Target: protein S100-A4 from Neognathae.

Target sequence: MACPLEQALAVMVTTFHKYSGKEGDKYKLSKAELKELLNKELPIFGSKQMDEVEFKRLVNDLDHNKDSEVDFKEYACFLACITMGFNEFFKDGPTKQPRKK

Starting antibody Fv, with the heavy and light chains each numbered sequentially: VH: EVQLVESGGGLVQPGGSLRLSCVASGLTSSFDPMSWVRQAPGKGLEWVSAISIFDGGTYYSDSVKGRFTISRDSSMNTLYLQMDSLRVEDTAVYFCARGSFFLRLRKQRVTLSPAYWGQGTLVTVSS VL: QSVVTQPPSVSAAPGQKVTISCSGGSFNIGRNPVSWYQQLPGTAPKLLIYDDDARRSGIPDRFSGSKSGTSATLDITGLQTGDEADYYCGTRGKNPYSAVFGGGTKLTVL

Predicted structure:
């Protein structure tokens, strides 16, 4: 049985391929496949929580190579940014004392 | 669409208790941060209480800590505020608010702002 | 007591520009994202601007936000009579789920 963190990593990988494998290039997410992934797997950033303008901005920022699709590297960076952002909401925030040298 | 409807306000004497309810629709997960914000008549907005999305932790302003208790019934999609030992200065319209997380990839951060508000319910504390 | 200060009122004629300030310190405004809210008479607050300068969908571009140091501003151009409302700034409080609001600014369109 995999440890929780190993299971989380496996789920991140398999989730990408679940949605990228539906149409077109099965190793990249189209905008439609990304929207479906967010709505079903990460609804806090889905269409019920994020309006059209915000979603278009998100897609534009993700698509670094401007091919209108999201490759696995861009997806992984996206999840890392979310994780880093949410880390601020687990604790009291960034007002910690500077570490001494 | 997210809709929030508060209820349970009314007139109560100092030292009394009330329980406010907020029924939410359009919420799909426990990741929807919920809070109470109040506004005394003719005054500004004051944050009251919130529930954390990660550990279910509860947070209170200093003005209500020890007297108010926030809770959530996920099966009924309802947020509660139990208000005990009420004081005249607790007189206000109480709003239920749902936070939205806003992802700013270029800034590499997530921010939280109360994006959805109910109509409010009036609590009057007087003898 | 609010640690974030707004002028109590501002006024201008229709079609003009108004600027509403939101002043704080390095540990609130200077360090944390600022949001702006409009409260029309008798209604709930409405989020206009988040993360200092990001406008919500459906908010006209004549509303804009900015921040410099420990001061944030909301600019409203092309004033309309329907813009008469109370305006609040807000930022992060003692914990990431809390908020500190300014005292509010009443906008009158004359």
């Amino acid at each position: 049985m995999a440890c929780p963190l190993e299971q989380a990593l496996a789920v991140m990988v398999t989730t990408f391929h679940k949605y990228s494998g539906k149409e077109g290039d099965k190793y990249k997410l189209s905008k439609a496949e990304l929207k479906e992934l967010l709505n079903k797997e990460l609804p806090i950033f889905g269409s019920k929580q994020m309006d059209e303008v915000e979603f278009k901005r998100l897609v534009n920022d993700l698509d670094h190579n401007k091919d209108s699709e999201v490759d696995f590297k861009e997806y992984a960076c996206f999840l890392a940014c979310i994780t880093m952002g949410f880390n601020e909401f687990f604790k009291d925030g960034p007002t910690k004392q500077p570490r001494k040298k | 669409e997210v809709q929030l409807v508060e209820s349970g306000g009314g007139l109560v004497q100092p030292g009394g208790s009330l329980r406010l309810s907020c029924v939410a629709s359009g919420l799909t997960s426990s990741f929807d941060p919920m809070s109470w914000v109040r506004q005394a008549p003719g005054k500004g907005l004051e944050w009251v209480s919130a529930i954390s999305i990660f550990d279910g932790g509860t947070y209170y302003s200093d003005s209500v800590k020890g007297r108010f208790t926030i809770s959530r019934d996920s099966s009924m999609n309802t947020l509660y505020l139990q208000m005990d030992s009420l004081r005249v200065e607790d007189t206000a319209v109480y709003f239920c608010a749902r936070g939205s997380f806003f992802l700013r990839l270029r800034k590499q951060r997530v921010t939280l702002s109360p994006a959805y508000w109910g109509q409010g319910t009036l609590v009057t504390v007087s003898s | 007591q609010s640690v974030v200060t707004q002028p109590p009122s501002v006024s201008a004629a229709p079609g003009q520009k108004v600027t509403i300030s939101c002043s704080g310190g390095s540990f609130n405004i200077g360090r944390n994202p600022v949001s702006w809210y409009q409260q029309l008479p008798g209604t709930a607050p409405k989020l206009l601007i988040y993360d200092d300068d990001a406008r919500r969908s459906g908010i006209p571009d004549r509303f804009s936000g900015s921040k410099s140091g420990t001061s944030a501003t909301l600019d409203i151009t092309g004033l309309q009579t329907g813009d008469e409302a109370d305006y609040y700034c807000g930022t992060r409080g003692k914990n990431p789920y809390s908020a500190v609001f300014g005292g509010g600014t009443k906008l009158t369109v004359l």

Every structure here is a model, and every binding outcome is predicted from those models rather than measured.

## Variant 1: light P96->S

Light P96, in CDR-L3, rests against target F89 and D92. How does P96->S rate as an edit for binding?

Prediction: Neutral, most likely, so it is not kept. Serine still touches target F89 and trades the D92 contact for a hydrogen bond to the backbone of E88, apparently an even exchange.

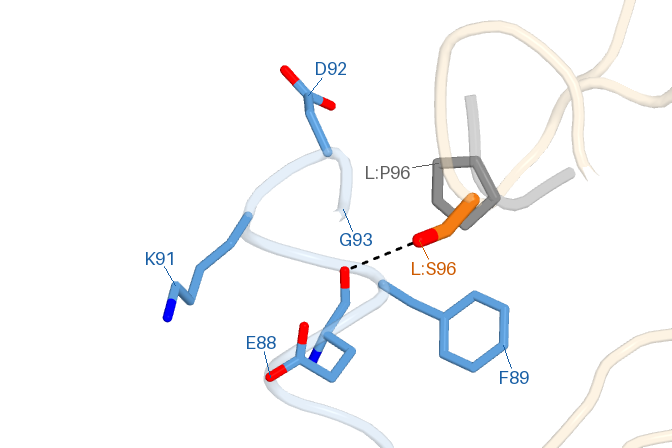
Light P96->S near target E88, F89 and D92, with the old side chain gray, the new one orange and target residues blue. Throughout, dashed lines are the polar contacts of just the one model drawn; the text follows the consensus of the predictions, so the two can differ.

## Variant 2: heavy I53->M and R106->L

Heavy I53, in CDR-H2, has no lasting target contact, while heavy R106, in CDR-H3, forms a salt bridge with target D61. Should I53->M and R106->L go into an affinity-matured binder?

Prediction: Optional; binding seems unaffected, and both are left out. Neither new residue settles against the target. The salt bridge may be worth little, or a new hydrogen bond from light S57 to target D51 may offset its loss.

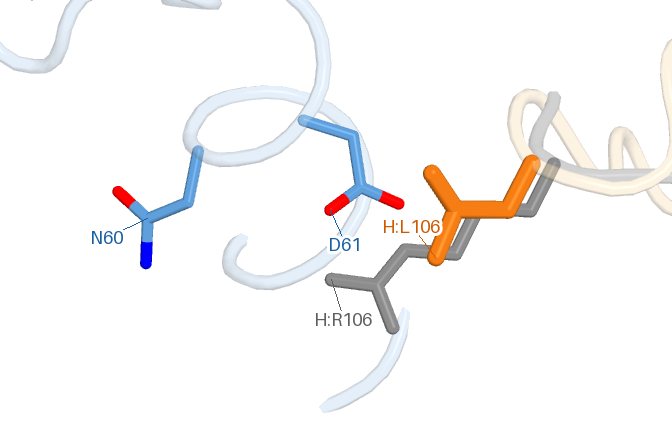
Heavy R106->L near target N60 and D61.

## Variant 3: heavy D32->N

Heavy D32, in CDR-H1, only grazes target Q49. Is D32->N a help, a hindrance or neither?

Prediction: Neither, really, and aspartate stays. Asparagine is just as loosely engaged, which may be why removing the charge matters little. A salt bridge appears between light R56 and target D51 without a clear benefit.

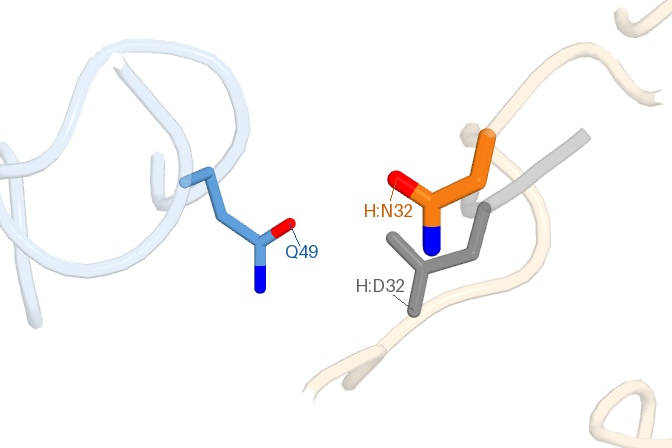
Heavy D32->N beside target Q49.

## Variant 4: heavy S100->R

Heavy S100, in CDR-H3, makes only slight contact with target Q49. If the S100->R variant were built, would it beat the best design so far?

Prediction: Most likely, yes, and it becomes the best design so far. Arginine lies along target Q49, hydrogen-bonds to its backbone and forms a salt bridge with target E54. Its length and positive charge probably let it link that loop to the neighboring helix. Light Y50 gives up its hydrogen bond to target E54, while light S57 gains one to target D51.

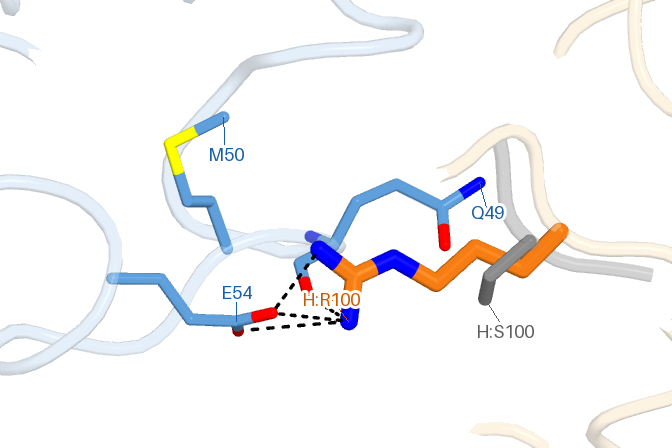
Heavy S100->R near target Q49, M50 and E54.

## Variant 5: heavy L105->M

Heavy L105, in CDR-H3, nestles against target D61, L62 and C81. If the binder carried L105->M, would binding get stronger?

Prediction: No, it would stay about the same, so leucine remains. Methionine holds those contacts and adds target F78, but heavy R106 loses its salt bridge to target D61. Either hydrophobic side chain seems to suit this largely nonpolar spot.

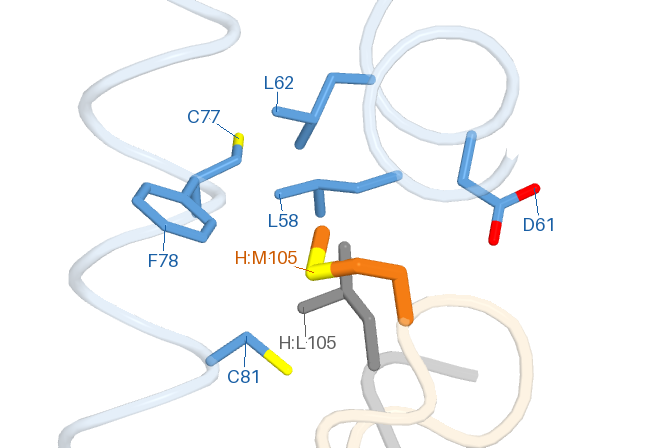
Heavy L105->M among target D61, L62, F78 and C81.

## Variant 6: heavy I53->M

Heavy I53 still makes no consistent contact with the target. How does I53->M rate on its own?

Prediction: Neutral, most likely, and it is set aside. Methionine does not engage the target either, so there is presumably little to gain or lose in this pose.

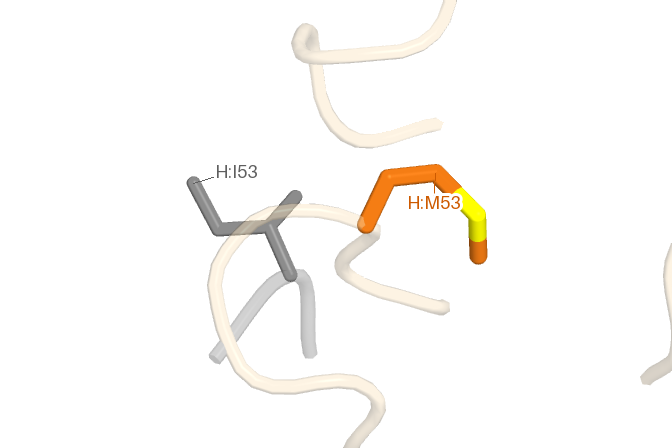
Heavy I53->M, with the old binder laid onto the new pose and no target residue near enough to draw.

## Variant 7: heavy Y116->F

Heavy Y116, at the end of CDR-H3, hydrogen-bonds to target Q49. Does Y116->F belong in a matured binder?

Prediction: It is optional; binding seems unchanged, and tyrosine stays. Without the hydroxyl, the ring merely brushes target Q49. That bond may be dispensable because heavy R100 also holds Q49.

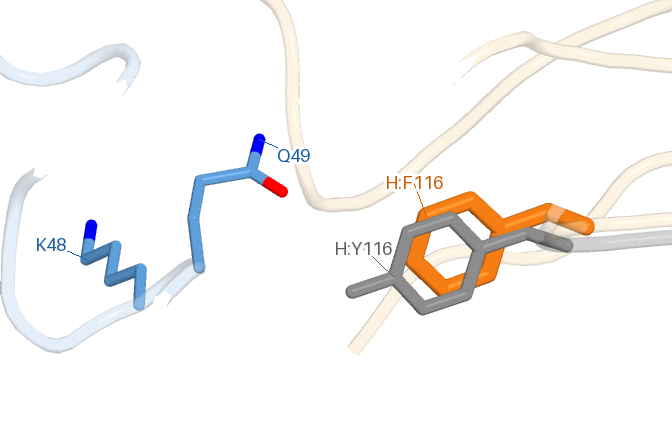
Heavy Y116->F near target K48 and Q49.

## Variant 8: heavy D32->T

In the best design so far, heavy D32 hydrogen-bonds to target Q49. What is the verdict on D32->T: help, hindrance or neither?

Prediction: Neither, and it is not adopted. Threonine falls out of contact, and heavy F101 leaves target I44. As with asparagine, the result suggests that this position contributes little.

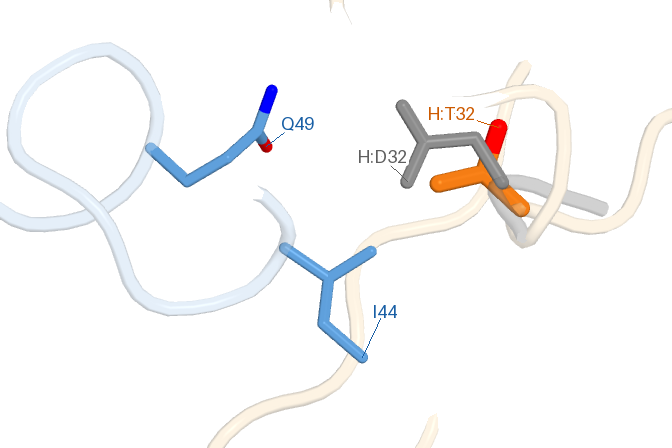
Heavy D32->T near target I44 and Q49.

## Variant 9: heavy L112->P

Heavy L112, in CDR-H3, leans on target F89. Would an L112->P variant outdo the best design so far?

Prediction: Most likely, yes, and the edit is carried forward. Proline keeps the contact with target F89, which heavy P33 and I53 now also reach, and heavy L103 meets target L58. Heavy F101 and V110 let go of target I44 and G85, respectively. Proline restricts the backbone and may steady the long loop in a favorable shape.

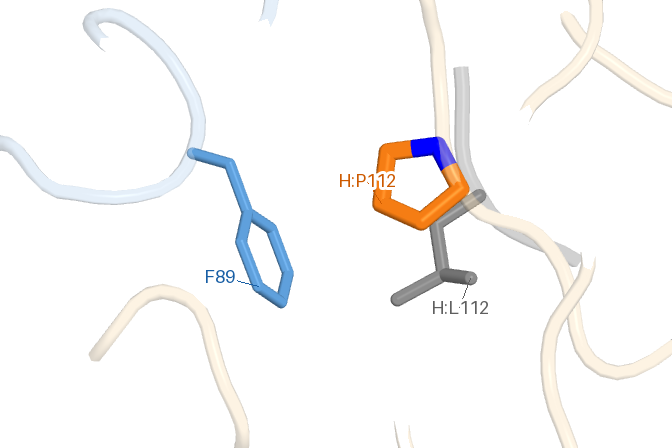
Heavy L112->P beside target F89.

## Variant 10: heavy I53->M

Heavy I53 now sits against target F89. In this setting, would I53->M strengthen binding?

Prediction: No, it would weaken instead, so isoleucine stays. Methionine still touches target F89, but heavy P33 no longer does, and light R92 loses a hydrogen bond to the target E88 backbone. An edit that was harmless away from the target may cost more at the interface, perhaps through methionine's flexibility, though the contacts do not settle the cause.

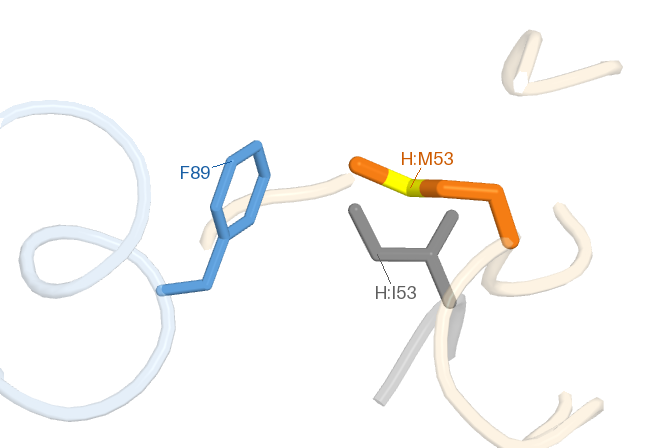
Heavy I53->M beside target F89.

## Variant 11: heavy L103->I

Heavy L103, in CDR-H3, tucks against target F45, L58 and F78. How does L103->I rate for binding?

Prediction: Probably neutral, and leucine is retained. Isoleucine meets the same residues, suggesting that this hydrophobic patch accepts either branching pattern. Light R92 loses its bond to the target E88 backbone here too, so that loss alone is unlikely to explain variant 10.

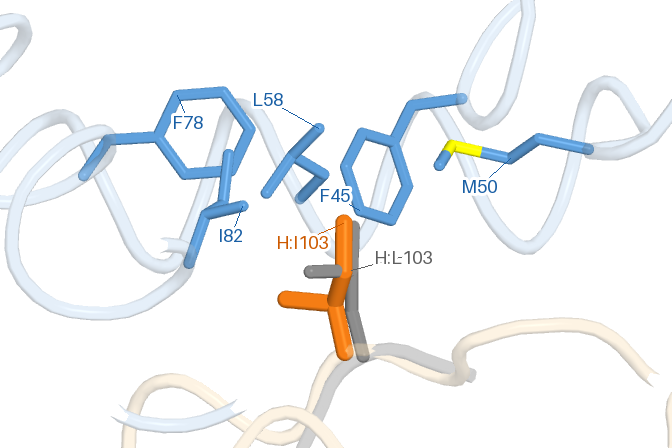
Heavy L103->I among target F45, L58 and F78.

## Variant 12: heavy R100->S

Heavy R100 grips target Q49 and pairs with target E54. Should R100->S be part of a matured binder?

Prediction: No; it seems to undermine binding severely, and arginine stays. Serine hydrogen-bonds to target Q49 but cannot replace the packing or the salt bridge. Heavy D32, P33 and L103 also lose contacts, with target Q49, F89 and F45 respectively. Together with variant 4, this points to arginine as an anchor.

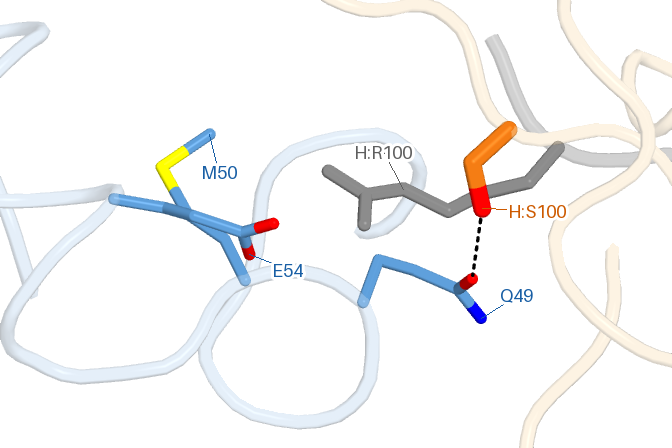
Heavy R100->S near target Q49, M50 and E54.

## Variant 13: heavy F54->Y and L105->Y

Heavy F54, in CDR-H2, contacts target F86, F89 and F90, and heavy L105 contacts target L58, D61, L62, F78 and C81. Together, do F54->Y and L105->Y help, hinder or do neither?

Prediction: They hinder, and both are dropped. Heavy Y105 preserves the leucine's contacts, whereas heavy Y54 keeps only target F90. A polar hydroxyl may fit poorly in that aromatic cluster, but the paired edits leave the blame uncertain.

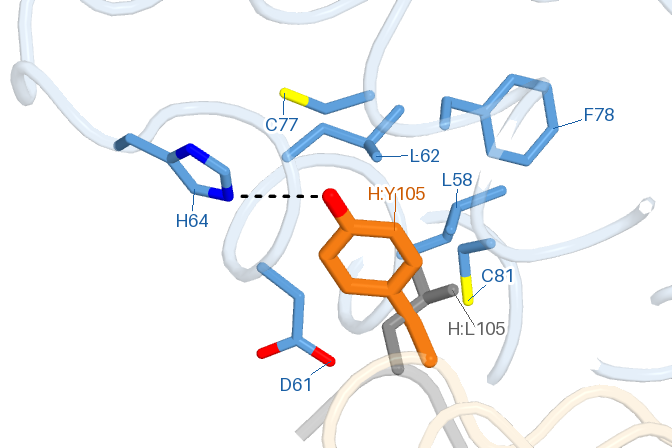
Heavy L105->Y among target L58, D61, L62, F78 and C81.

## Variant 14: heavy S29->W and R100->H

Heavy S29, in CDR-H1, skims target I44, while heavy R100 holds target Q49 and E54. Would a variant with S29->W and R100->H beat the best design so far?

Prediction: Probably not; it would fall far short, and neither edit is kept. Tryptophan settles on target P43 and I44. Histidine touches target Q49 and hydrogen-bonds to E54, but the salt bridge and backbone bond are gone, as are the bonds from heavy D32 and Y116 to target Q49. Given variant 12, the shorter, mostly uncharged histidine is the likelier cause, although tryptophan's share is unknown.

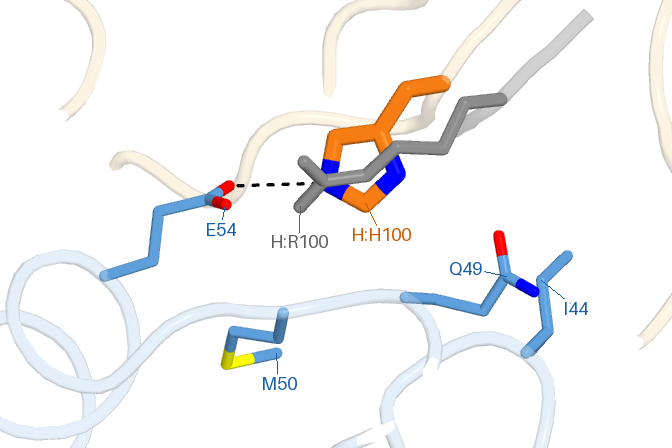
Heavy R100->H near target Q49 and E54.

## Variant 15: heavy L105->W

Heavy L105 lies among target L58, D61, L62, F78 and C81. Would binding get stronger with L105->W?

Prediction: No, it would be about the same, and the edit is passed over. Tryptophan trades target L58 for C77 and hydrogen-bonds to the D61 backbone, while heavy L103 pulls away from target F45 and L58. The site seems to have room for a large ring, with gains offset by losses next door.

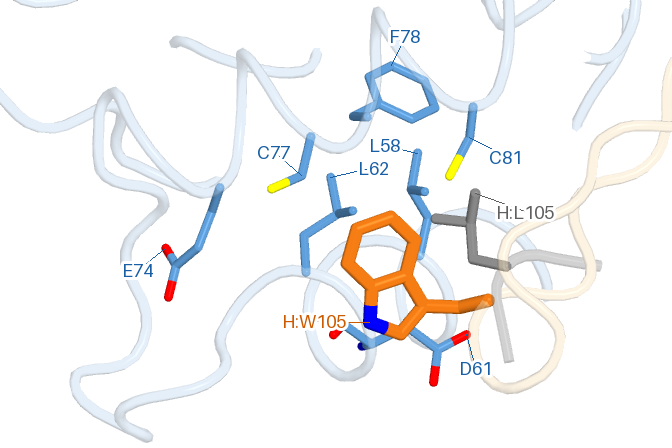
Heavy L105->W among target D61, L62, C77, F78 and C81.

## Variant 16: heavy I53->F

Heavy I53 rests on target F89. How does I53->F rate as an edit?

Prediction: Neutral, most likely, so isoleucine remains. Phenylalanine maintains the contact, and heavy Q108 reaches target C81, while heavy D32 and P33 lose target Q49 and F89, respectively. A rigid ring may fit here better than methionine does, with no advantage over isoleucine.

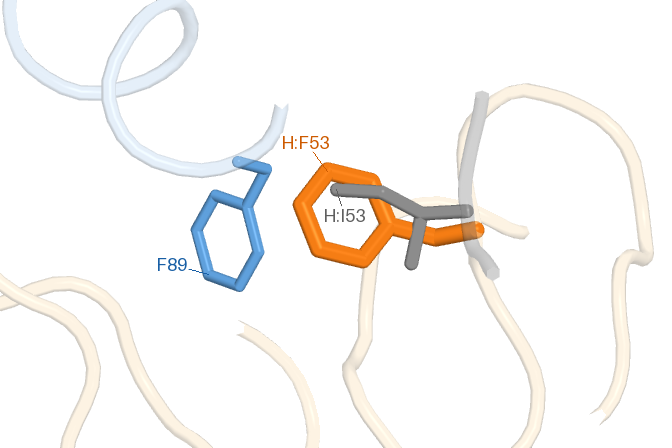
Heavy I53->F beside target F89.

## Variant 17: heavy T28->E and V110->L

Heavy T28, in CDR-H1, currently has no stable target contact, and heavy V110, in CDR-H3, touches target F45, C81 and I82. Should T28->E and V110->L go into a matured binder?

Prediction: Yes; the pair seems to boost binding, and both are kept. Glutamate forms a salt bridge with target K48, and nearby heavy S29 meets target P43. Leucine retains target F45 and I82 and exchanges C81 for G85 and F86. Heavy P33 and I53 leave target F89, and heavy L103 leaves target L58. Charge pairing and fuller hydrophobic packing are both plausible reasons, but their contributions cannot be separated.

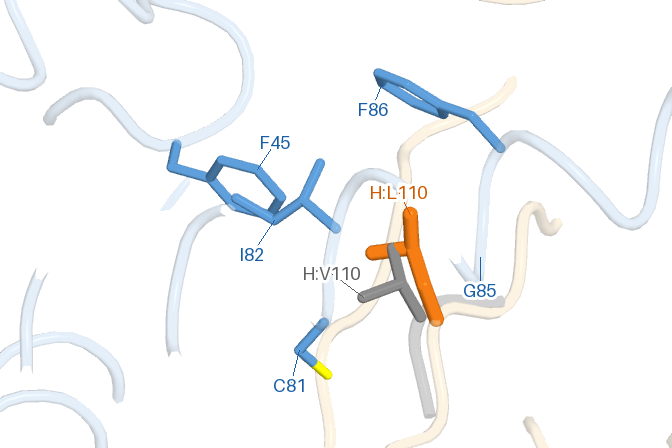
Heavy V110->L among target F45, C81, I82, G85 and F86.

## What does this target want from a binder?

The best design overall carries heavy T28->E, S100->R, V110->L and L112->P. It is predicted to bind far better than the starting antibody, with moderate confidence in the modeled interface.

Final sequence: VH: EVQLVESGGGLVQPGGSLRLSCVASGLESSFDPMSWVRQAPGKGLEWVSAISIFDGGTYYSDSVKGRFTISRDSSMNTLYLQMDSLRVEDTAVYFCARGRFFLRLRKQRLTPSPAYWGQGTLVTVSS VL: QSVVTQPPSVSAAPGQKVTISCSGGSFNIGRNPVSWYQQLPGTAPKLLIYDDDARRSGIPDRFSGSKSGTSATLDITGLQTGDEADYYCGTRGKNPYSAVFGGGTKLTVL

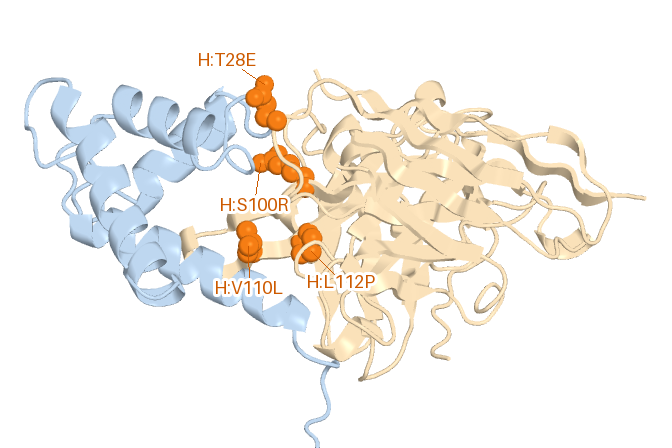
The final complex, with the target pale blue, the binder pale orange and side chains that differ from the start as orange spheres.

The predictions most clearly favor arginine at heavy 100, long enough and suitably charged to hold both target Q49 and E54. They also favor proline at heavy 112, beside target F89, and the combination of heavy E28 facing target K48 with heavy L110 against target F45, I82, G85 and F86.

Much of the remaining modeled interface is hydrophobic. Heavy F31, F54 and F101 cover the target's aromatic cluster of F86, F89 and F90, with light P96 and Y97 joining at F89. Heavy 103, against target F45 and F78, accepts leucine or isoleucine. Heavy 105, against target L62 and C81, accepts leucine, methionine or tryptophan. The polar contacts of heavy D32, R106 and Y116 appear more expendable.

The predictions argue against serine at heavy 100, against methionine at heavy 53 once it touches target F89, and against the heavy-chain pairs S29->W with R100->H and F54->Y with L105->Y. Added bulk or an extra contact does not by itself promise stronger predicted binding, since neighboring contacts often give way in exchange.